# Designing a minibinder against a DUF4019 domain-containing protein

The target is a DUF4019 domain-containing protein from Pseudomonadota.

Target sequence: MTKRLFAILLLLLVTHAVHADDSEILQKVESSARSWLEFVDRGQYQESWENSSPLLRTKIPEAVWIKSLTTLRSSRGAINTRFIATAGATKSLSGFPDGDYVVLQFYTTFTGKGLILETVTLVKAADESWQVCDYVIK

Starting binder sequence: EEEEEMEEMMKMQIKQLKASGSPMAEELAPLIEEFYEEFKENGEISEDFEEFMRQLARYQFLESRQ

A model of the two together, with the target as the first chain:
């Protein structure tokens, strides 16, 4: 059992060595998502809106955004751990113009009890930065 | 309950893996199920589970970039 899991991990590591450029893109996108999520974790919901993609800011007014995040996050308490579960790239995303998107999903636990799946969608901006354009909790 | 939420997330992850057309879907799905059962027994998310999921996410990202 453990040996089989290690063999699978080794195969994934070999895949990483062949695709180093894409791994660096994913690392950059995840870092951008995690930096942005710090605003959300601290209850700085206005700051999370201000530091999001224009696609998000055009779609969702700041006041609506703050109210929504307050409802979704204010009662959950402190983050315990957050680790990446899925990642995928797409050029076409429903409800958004065509572009370079990465959809990340995180398993996130909270102090005491609480586990959620956070879906963070990022779009590539003209300056090559990755900006959050959507955030959904299940 | 947290176990029901985790099971739902596991099923969604397996569904997404199969829908992506990944050639490793049939090998990876049972491994995901094994980690879920480990979480059910121990009540914790292990470092091995986190590392497995990170590598799986990297694999899925590479496949999506084709």
């Amino acid at each position: 059992m453990t040996k089989r899991l290690f063999a699978i991990l080794l195969l994934l590591l070999v895949t990483h060595a062949v695709h180093a450029d894409d791994s660096e893109i994913l690392q950059k996108v995840e870092s951008s998502a995690r930096s942005w999520l710090e605003f959300v974790d601290r209850g700085q919901y206005q700051e999370s809106w201000e530091n999001s993609s224009p696609l998000l800011r055009t779609k969702i007014p700041e006041a609506v955004w703050i109210k929504s995040l307050t409802t979704l996050r204010s009662s959950r308490g402190a983050i315990n751990t957050r680790f990446i579960a899925t990642a995928g790239a797409t050029k076409s995303l429903s409800g958004f113009p065509d572009g370079d998107y990465v959809v990340l999903q995180f398993y996130t636990t909270f102090t005491g009890k609480g586990l959620i799946l956070e879906t963070v969608t990022l779009v590539k901006a003209a300056d090559e930065s990755w900006q959050v354009c959507d955030y959904v909790i299940k | 309950e947290e176990e029901e939420e985790m099971e739902e997330m596991m099923k969604m992850q397996i569904k997404q893996l199969k829908a992506s057309g990944s050639p490793m879907a049939e090998e990876l799905a049972p491994l995901i199920e094994e980690f879920y059962e480990e979480f059910k027994e121990n009540g914790e998310i292990s470092e091995d589970f986190e590392e497995f999921m990170r590598q799986l996410a990297r694999y899925q990202f590479l496949e999506s970039r084709q």

All structures and binding outcomes here are computed predictions, and none has been measured.

## M9H/Q16R/E51K

Q: What does M9H/Q16R/E51K do to the starting binder?

A: Predicted binding is greatly improved, and this mutant becomes the running best. In the binder's first helix, H9 lies against target Y107 and L117 as methionine did, and adds a hydrogen bond to Y107. R16, like the glutamine before it, has no lasting target contact, while K51 only grazes target I8. The hydrogen bond is a plausible contributor, but no substitution is tested alone.

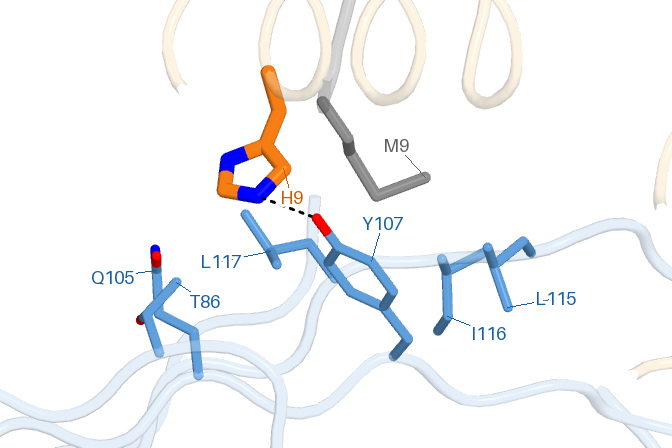
M9H near target Q105, Y107 and L117, with the old side chain gray, the new one orange and target residues blue. Dashes in these pictures mark polar contacts in a single prediction; the discussion ignores those that don't recur across predictions.

## E2D/E50M

Q: How does E2D/E50M compare with the running best?

A: It is superior by the score and is carried forward. The shorter D2 stays against target I116 but loses the salt bridge to target R76. In the third helix, M50 gives up glutamate's hydrogen bond to target T81 and remains on target F83. Methionine may suit that aromatic neighbor better than a charge does, though the pairing leaves this uncertain.

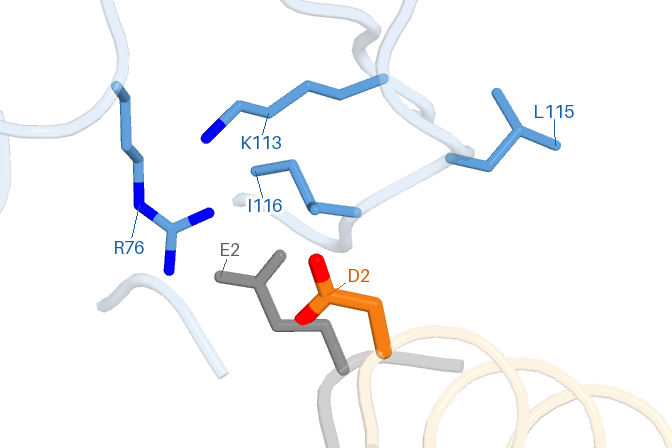
E2D near target R76, L115 and I116.

## A57G/R58L/L62A

Q: What follows from A57G/R58L/L62A in the third helix?

A: The calculation strongly disfavors it. G57 loses alanine's contacts with target I84 and T86. L58 keeps target L26 but cannot make arginine's hydrogen bonds to target T15 and S23. A62 retains target D22 while exchanging T15 and H19 for V18. Lost packing and glycine's tendency to loosen helices may both matter.

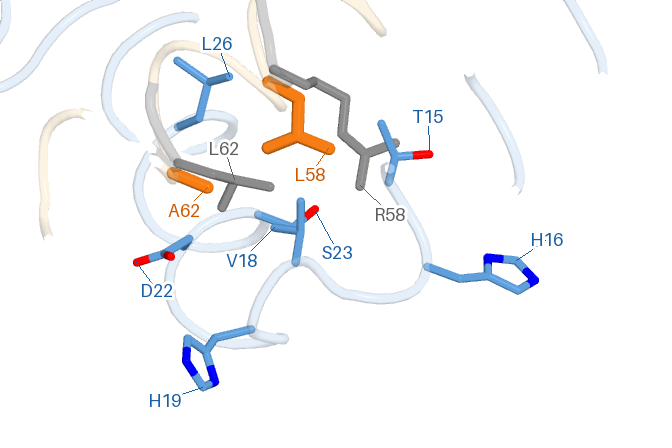
R58L and L62A near target T15, H19, D22, S23 and L26.

## H9L/L28F

Q: How does the binder fare with H9L/L28F?

A: Predicted binding is sharply reduced. L9 still touches target Y107 and L117 and adds L115, but cannot hydrogen-bond to the tyrosine. In the second helix, F28 loses leucine's contacts with target A7 and L11. Either loss could be responsible.

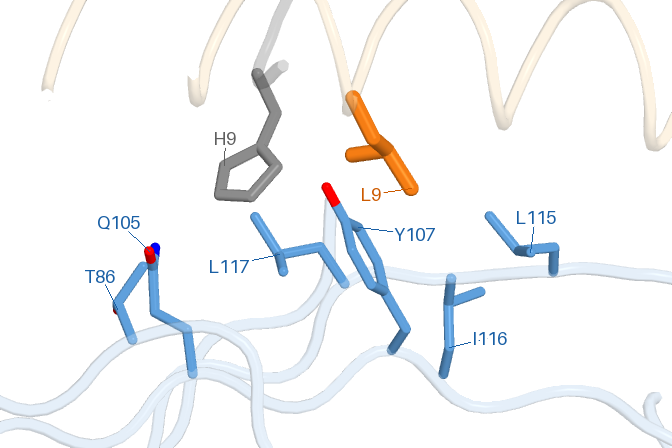
H9L near target Y107, L115 and L117.

## M6L/E7M

Q: What is the effect of M6L/E7M in the first helix?

A: This mutant is far inferior by the score. Binder M6 spans target Y107, L115, I116 and L117, whereas L6 reaches only Y107. Position 7 has no stable target contact with either side chain. Here the shorter, branched leucine seems to cover the patch less well than flexible methionine.

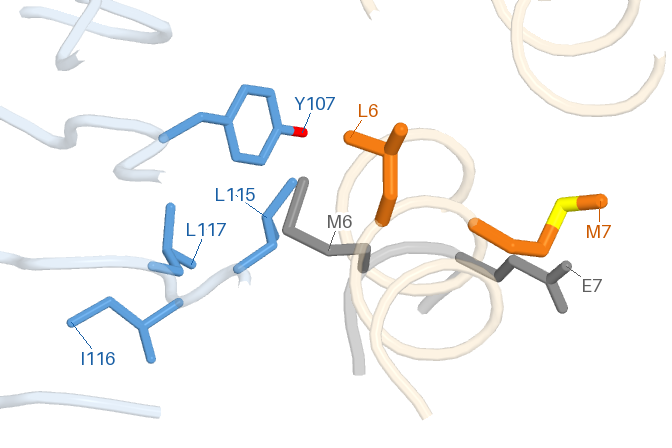
M6L and E7M near target Y107, L115, I116 and L117.

## M24E/F61L

Q: What happens with M24E/F61L?

A: Predicted binding is essentially unchanged, so the running best stands. E24, in the second helix, loses methionine's contacts with target L10 and V14. In the third helix, L61 drops target D22 but keeps I25, L26, A87, G88, A89 and V102, along with the backbone hydrogen bond to A87. This hydrophobic site apparently does not require an aromatic ring.

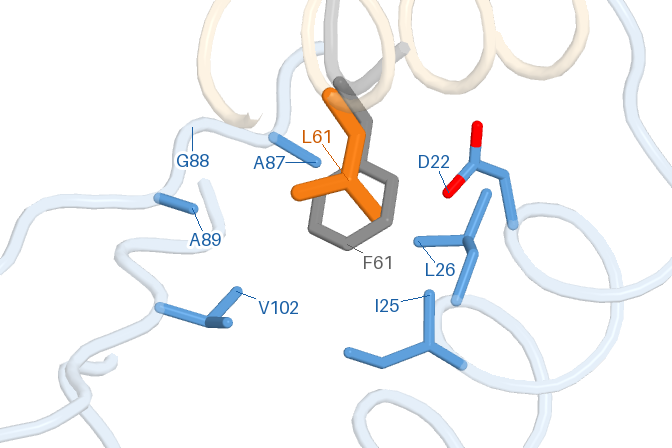
F61L near target I25, L26, A87 and V102.

## H9F/F39Y/L62A

Q: How does the calculation rate H9F/F39Y/L62A?

A: It is disfavored. F9 spreads onto target L115, I116 and K138 but lacks histidine's hydrogen bond to Y107. In the second helix, Y39 loses phenylalanine's contacts with target T109, G114 and L115. A62 touches only target V18, leaving T15, H19 and D22. The extra contact at position 9 does not appear to offset these losses.

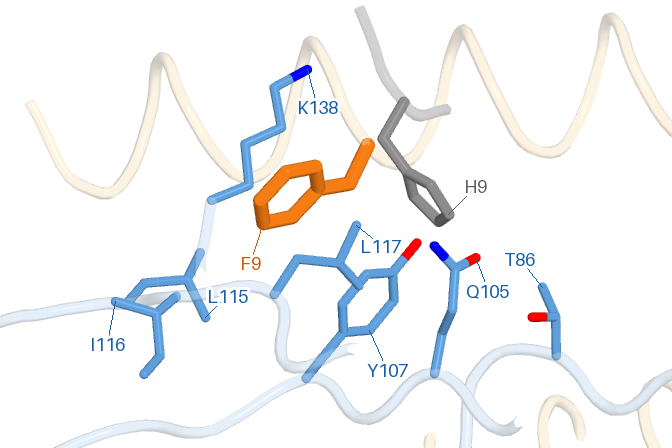
H9F near target Y107, L115, I116, L117 and K138.

## M24E/M50Q

Q: Where does M24E/M50Q leave the design?

A: The pair is predicted to be harmless but no help, and is not kept. E24 retains target L10 and loses V14, while Q50 rests on target F83 as methionine did. An uncharged polar side chain thus seems adequate at position 50.

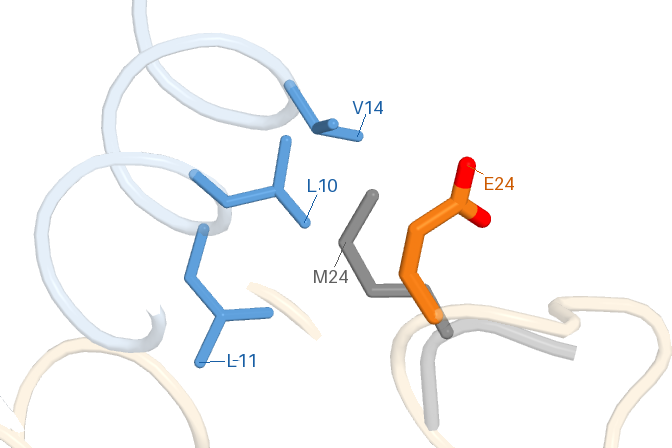
M24E near target L10, L11 and V14.

## M6L/R58L

Q: What does M6L/R58L do?

A: It is predicted to diminish binding greatly. L6 keeps target Y107 and L115 but misses I116 and L117. L58 touches target T15, S23 and L26, without arginine's hydrogen bonds to the first two. Reduced coverage at position 6 may contribute, but the two effects cannot be separated.

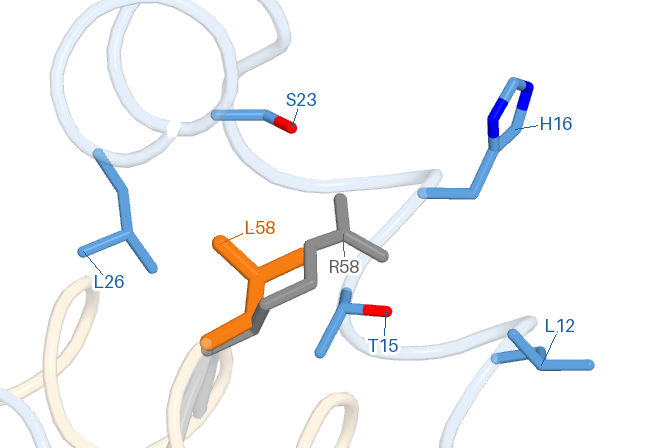
R58L near target T15, S23 and L26.

## M24E/R58L

Q: What comes of M24E/R58L?

A: The calculation favors it, making it the new running best. E24 leaves target L10 and V14 and just brushes L12. L58 again loses the hydrogen bonds to target T15 and S23 while staying on L26, a natural hydrophobic partner. The contacts do not explain the gain. They do suggest those hydrogen bonds are dispensable, so the earlier setbacks with R58L may reflect its companions.

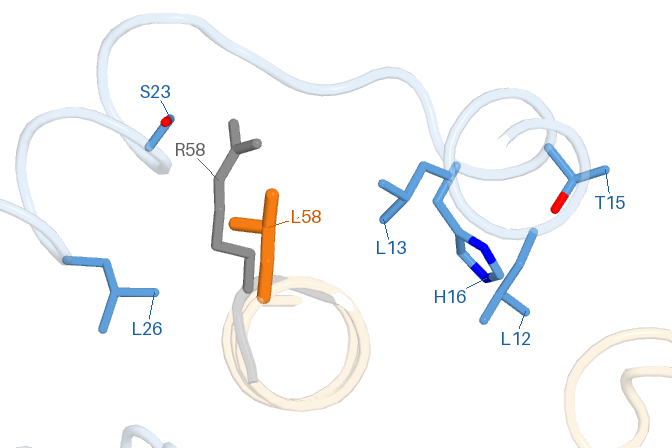
R58L near target L12, T15, S23 and L26.

## E26L/F35H/L62A

Q: How does E26L/F35H/L62A perform?

A: It is inferior by the score. Second-helix positions 26 and 35 have no persistent target contact before or after, and A62 touches target D22 as leucine did. Elsewhere, binder Y36 loses target L115, and binder F39 loses target T109 and G114. This hints at an indirect shift of the second helix.

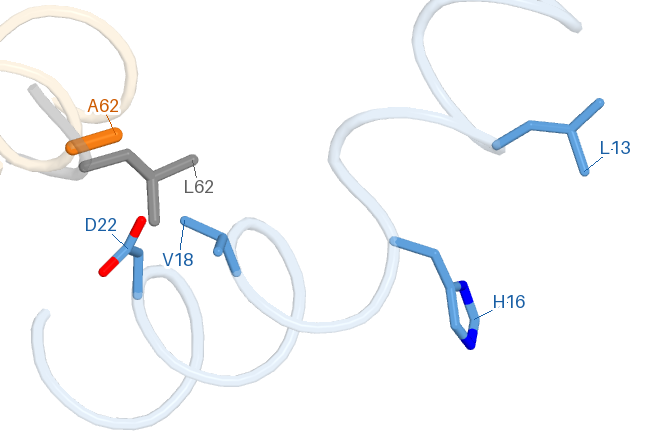
L62A near target H16, V18 and D22.

## E1S/M6L/M50Q

Q: What is the outcome of E1S/M6L/M50Q?

A: Predicted binding is about the same, and the running best stays. Position 1 remains free of steady target contact, and Q50 keeps target F83. This time L6 reaches target Y107, L115, I116 and L117, just as methionine does. Coverage of that patch may matter more than which residue provides it.

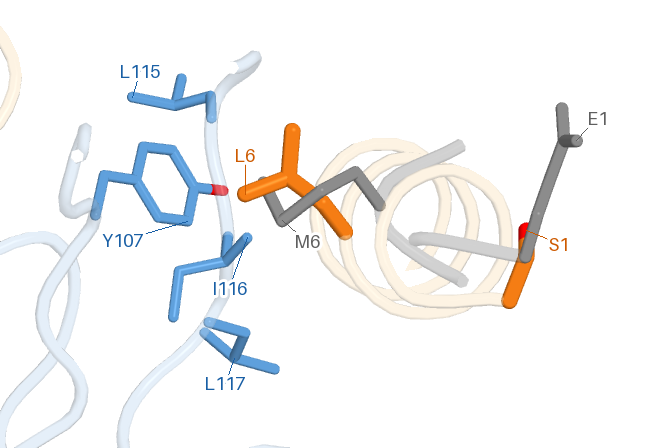
M6L and E1S near target Y107, L115, I116 and L117.

## Y36F/R54M/Y59F

Q: How is Y36F/R54M/Y59F rated?

A: It is predicted to be very harmful. F36 loses tyrosine's contact with target L115. In the third helix, M54 loses arginine's salt bridge to target E30 and most of its contact with I84, though it also removes a positive charge near target R34. F59 settles on target V14, where tyrosine only skimmed H16. The missing salt bridge is a likely contributor, but is not isolated.

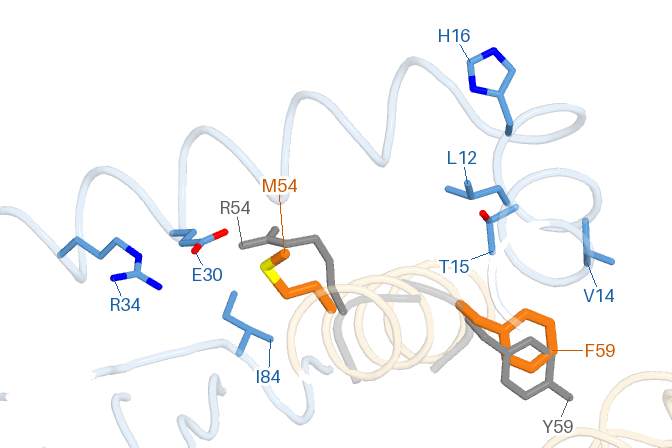
R54M and Y59F near target V14, H16, E30, R34 and I84.

## M6L/R16E

Q: What results from M6L/R16E?

A: Predicted binding is heavily reduced. L6 keeps only target Y107 and L115. Nearby, binder D2 loses target I116 and the salt bridge to R76 that it makes in the running best. Position 16 has no regular target contact with either charge. The start of the first helix seems less well seated, though the charge reversal could also act indirectly.

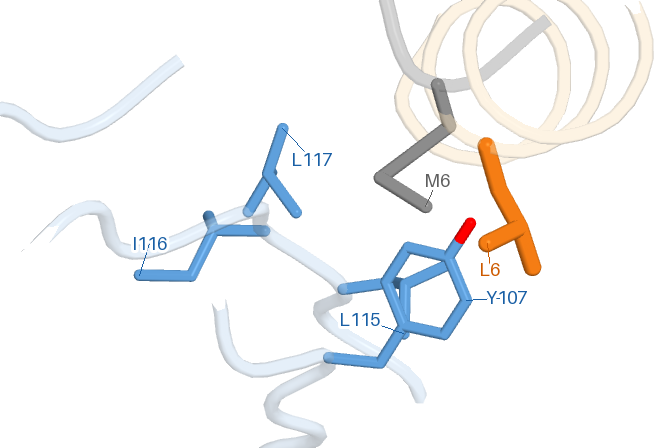
M6L near target Y107, L115, I116 and L117.

## M6L/F52T

Q: How does M6L/F52T compare?

A: The calculation disfavors it. L6 holds target Y107, L115 and I116 but misses L117. In the third helix, T52 lightly touches target I8 and L11, where phenylalanine had no steady contact. Incomplete coverage again accompanies a setback, although threonine, a poor helix former, might also unsettle the binder.

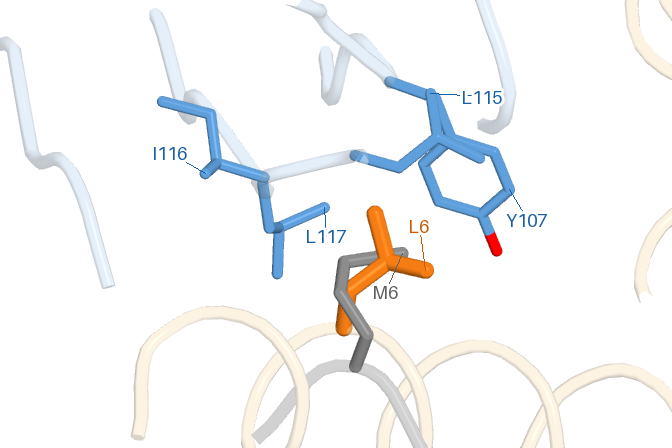
M6L near target Y107, L115, I116 and L117.

## N42T/M50Q

Q: What does N42T/M50Q bring?

A: It is predicted to be neutral and is not carried forward. Position 42, in the second helix, makes no lasting target contact as asparagine or threonine. Q50 again preserves the contact with target F83, consistent with the unchanged result.

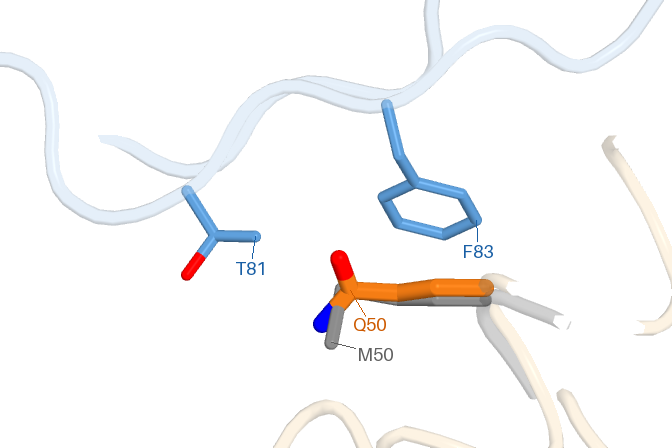
M50Q near target T81 and F83.

## K51G/F52L

Q: What is the effect of K51G/F52L?

A: It is predicted to diminish binding, so the running best stands. Neither original residue has a steady target contact. G51 adds none, and L52 merely grazes target L11. In the binder's loop, I45 loses target T109. Direct contacts explain little, but glycine and a smaller hydrophobic side chain may weaken the third helix.

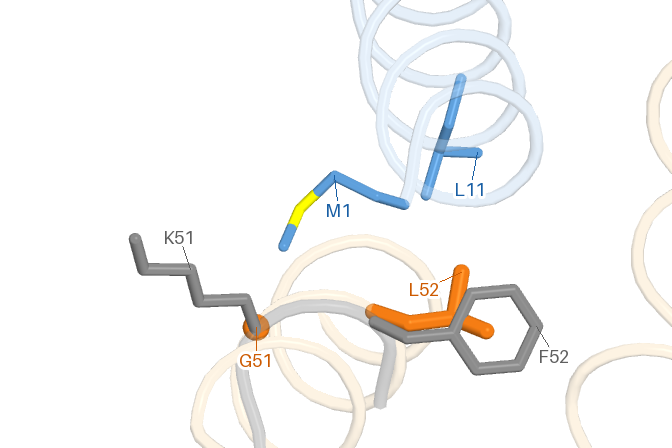
F52L and K51G near target M1 and L11.

## The overall best design

The best design is the M24E/R58L mutant, which also carries M9H/Q16R/E51K and E2D/E50M. It is far superior to the start by the score, and its interface is predicted with confidence.

Final binder sequence: EDEEEMEEHMKMQIKRLKASGSPEAEELAPLIEEFYEEFKENGEISEDFMKFMRQLALYQFLESRQ

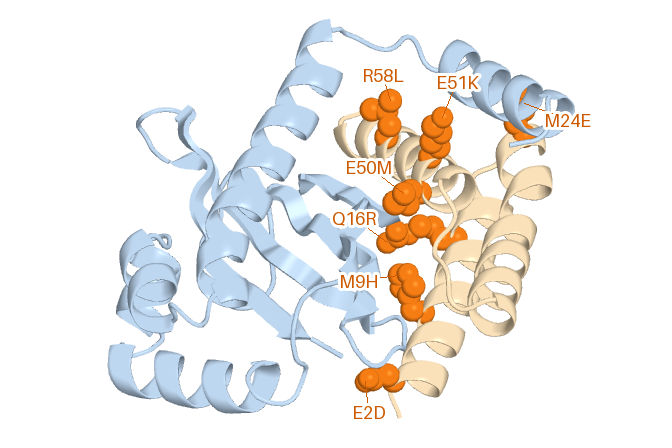
The final complex, with the target pale blue, the binder pale orange and side chains that differ from the start as orange spheres.

## What this target wants from a binder

The predictions favor broad hydrophobic coverage of the target's strands, with a few polar anchors. At target Y107 and L115 to L117, they favor methionine at binder position 6 and histidine at 9, which both packs and hydrogen-bonds. Leucine at 6 is tolerated only in the mutant where it covers the whole patch. Binder Y36, F39 and F49 add aromatic contacts around target L115.

Target F83 is covered by binder I45, F49, M53 and position 50, where methionine or glutamine serves. Further along the third helix, the favored arrangement has R54 paired with target E30, A57 against target I84 and T86, and L58 on target L26. Position 61 suits a large hydrophobic residue, phenylalanine or leucine, between target I25, L26 and V102. Binder D2 and R65 add salt bridges to target R76 and D22.

The calculation disfavors mutants that put glycine in the third helix, replace H9 with a purely hydrophobic residue, remove the charge at 54, or shrink F52 or L62. Every substitution was tested in combination, so these preferences are inferences.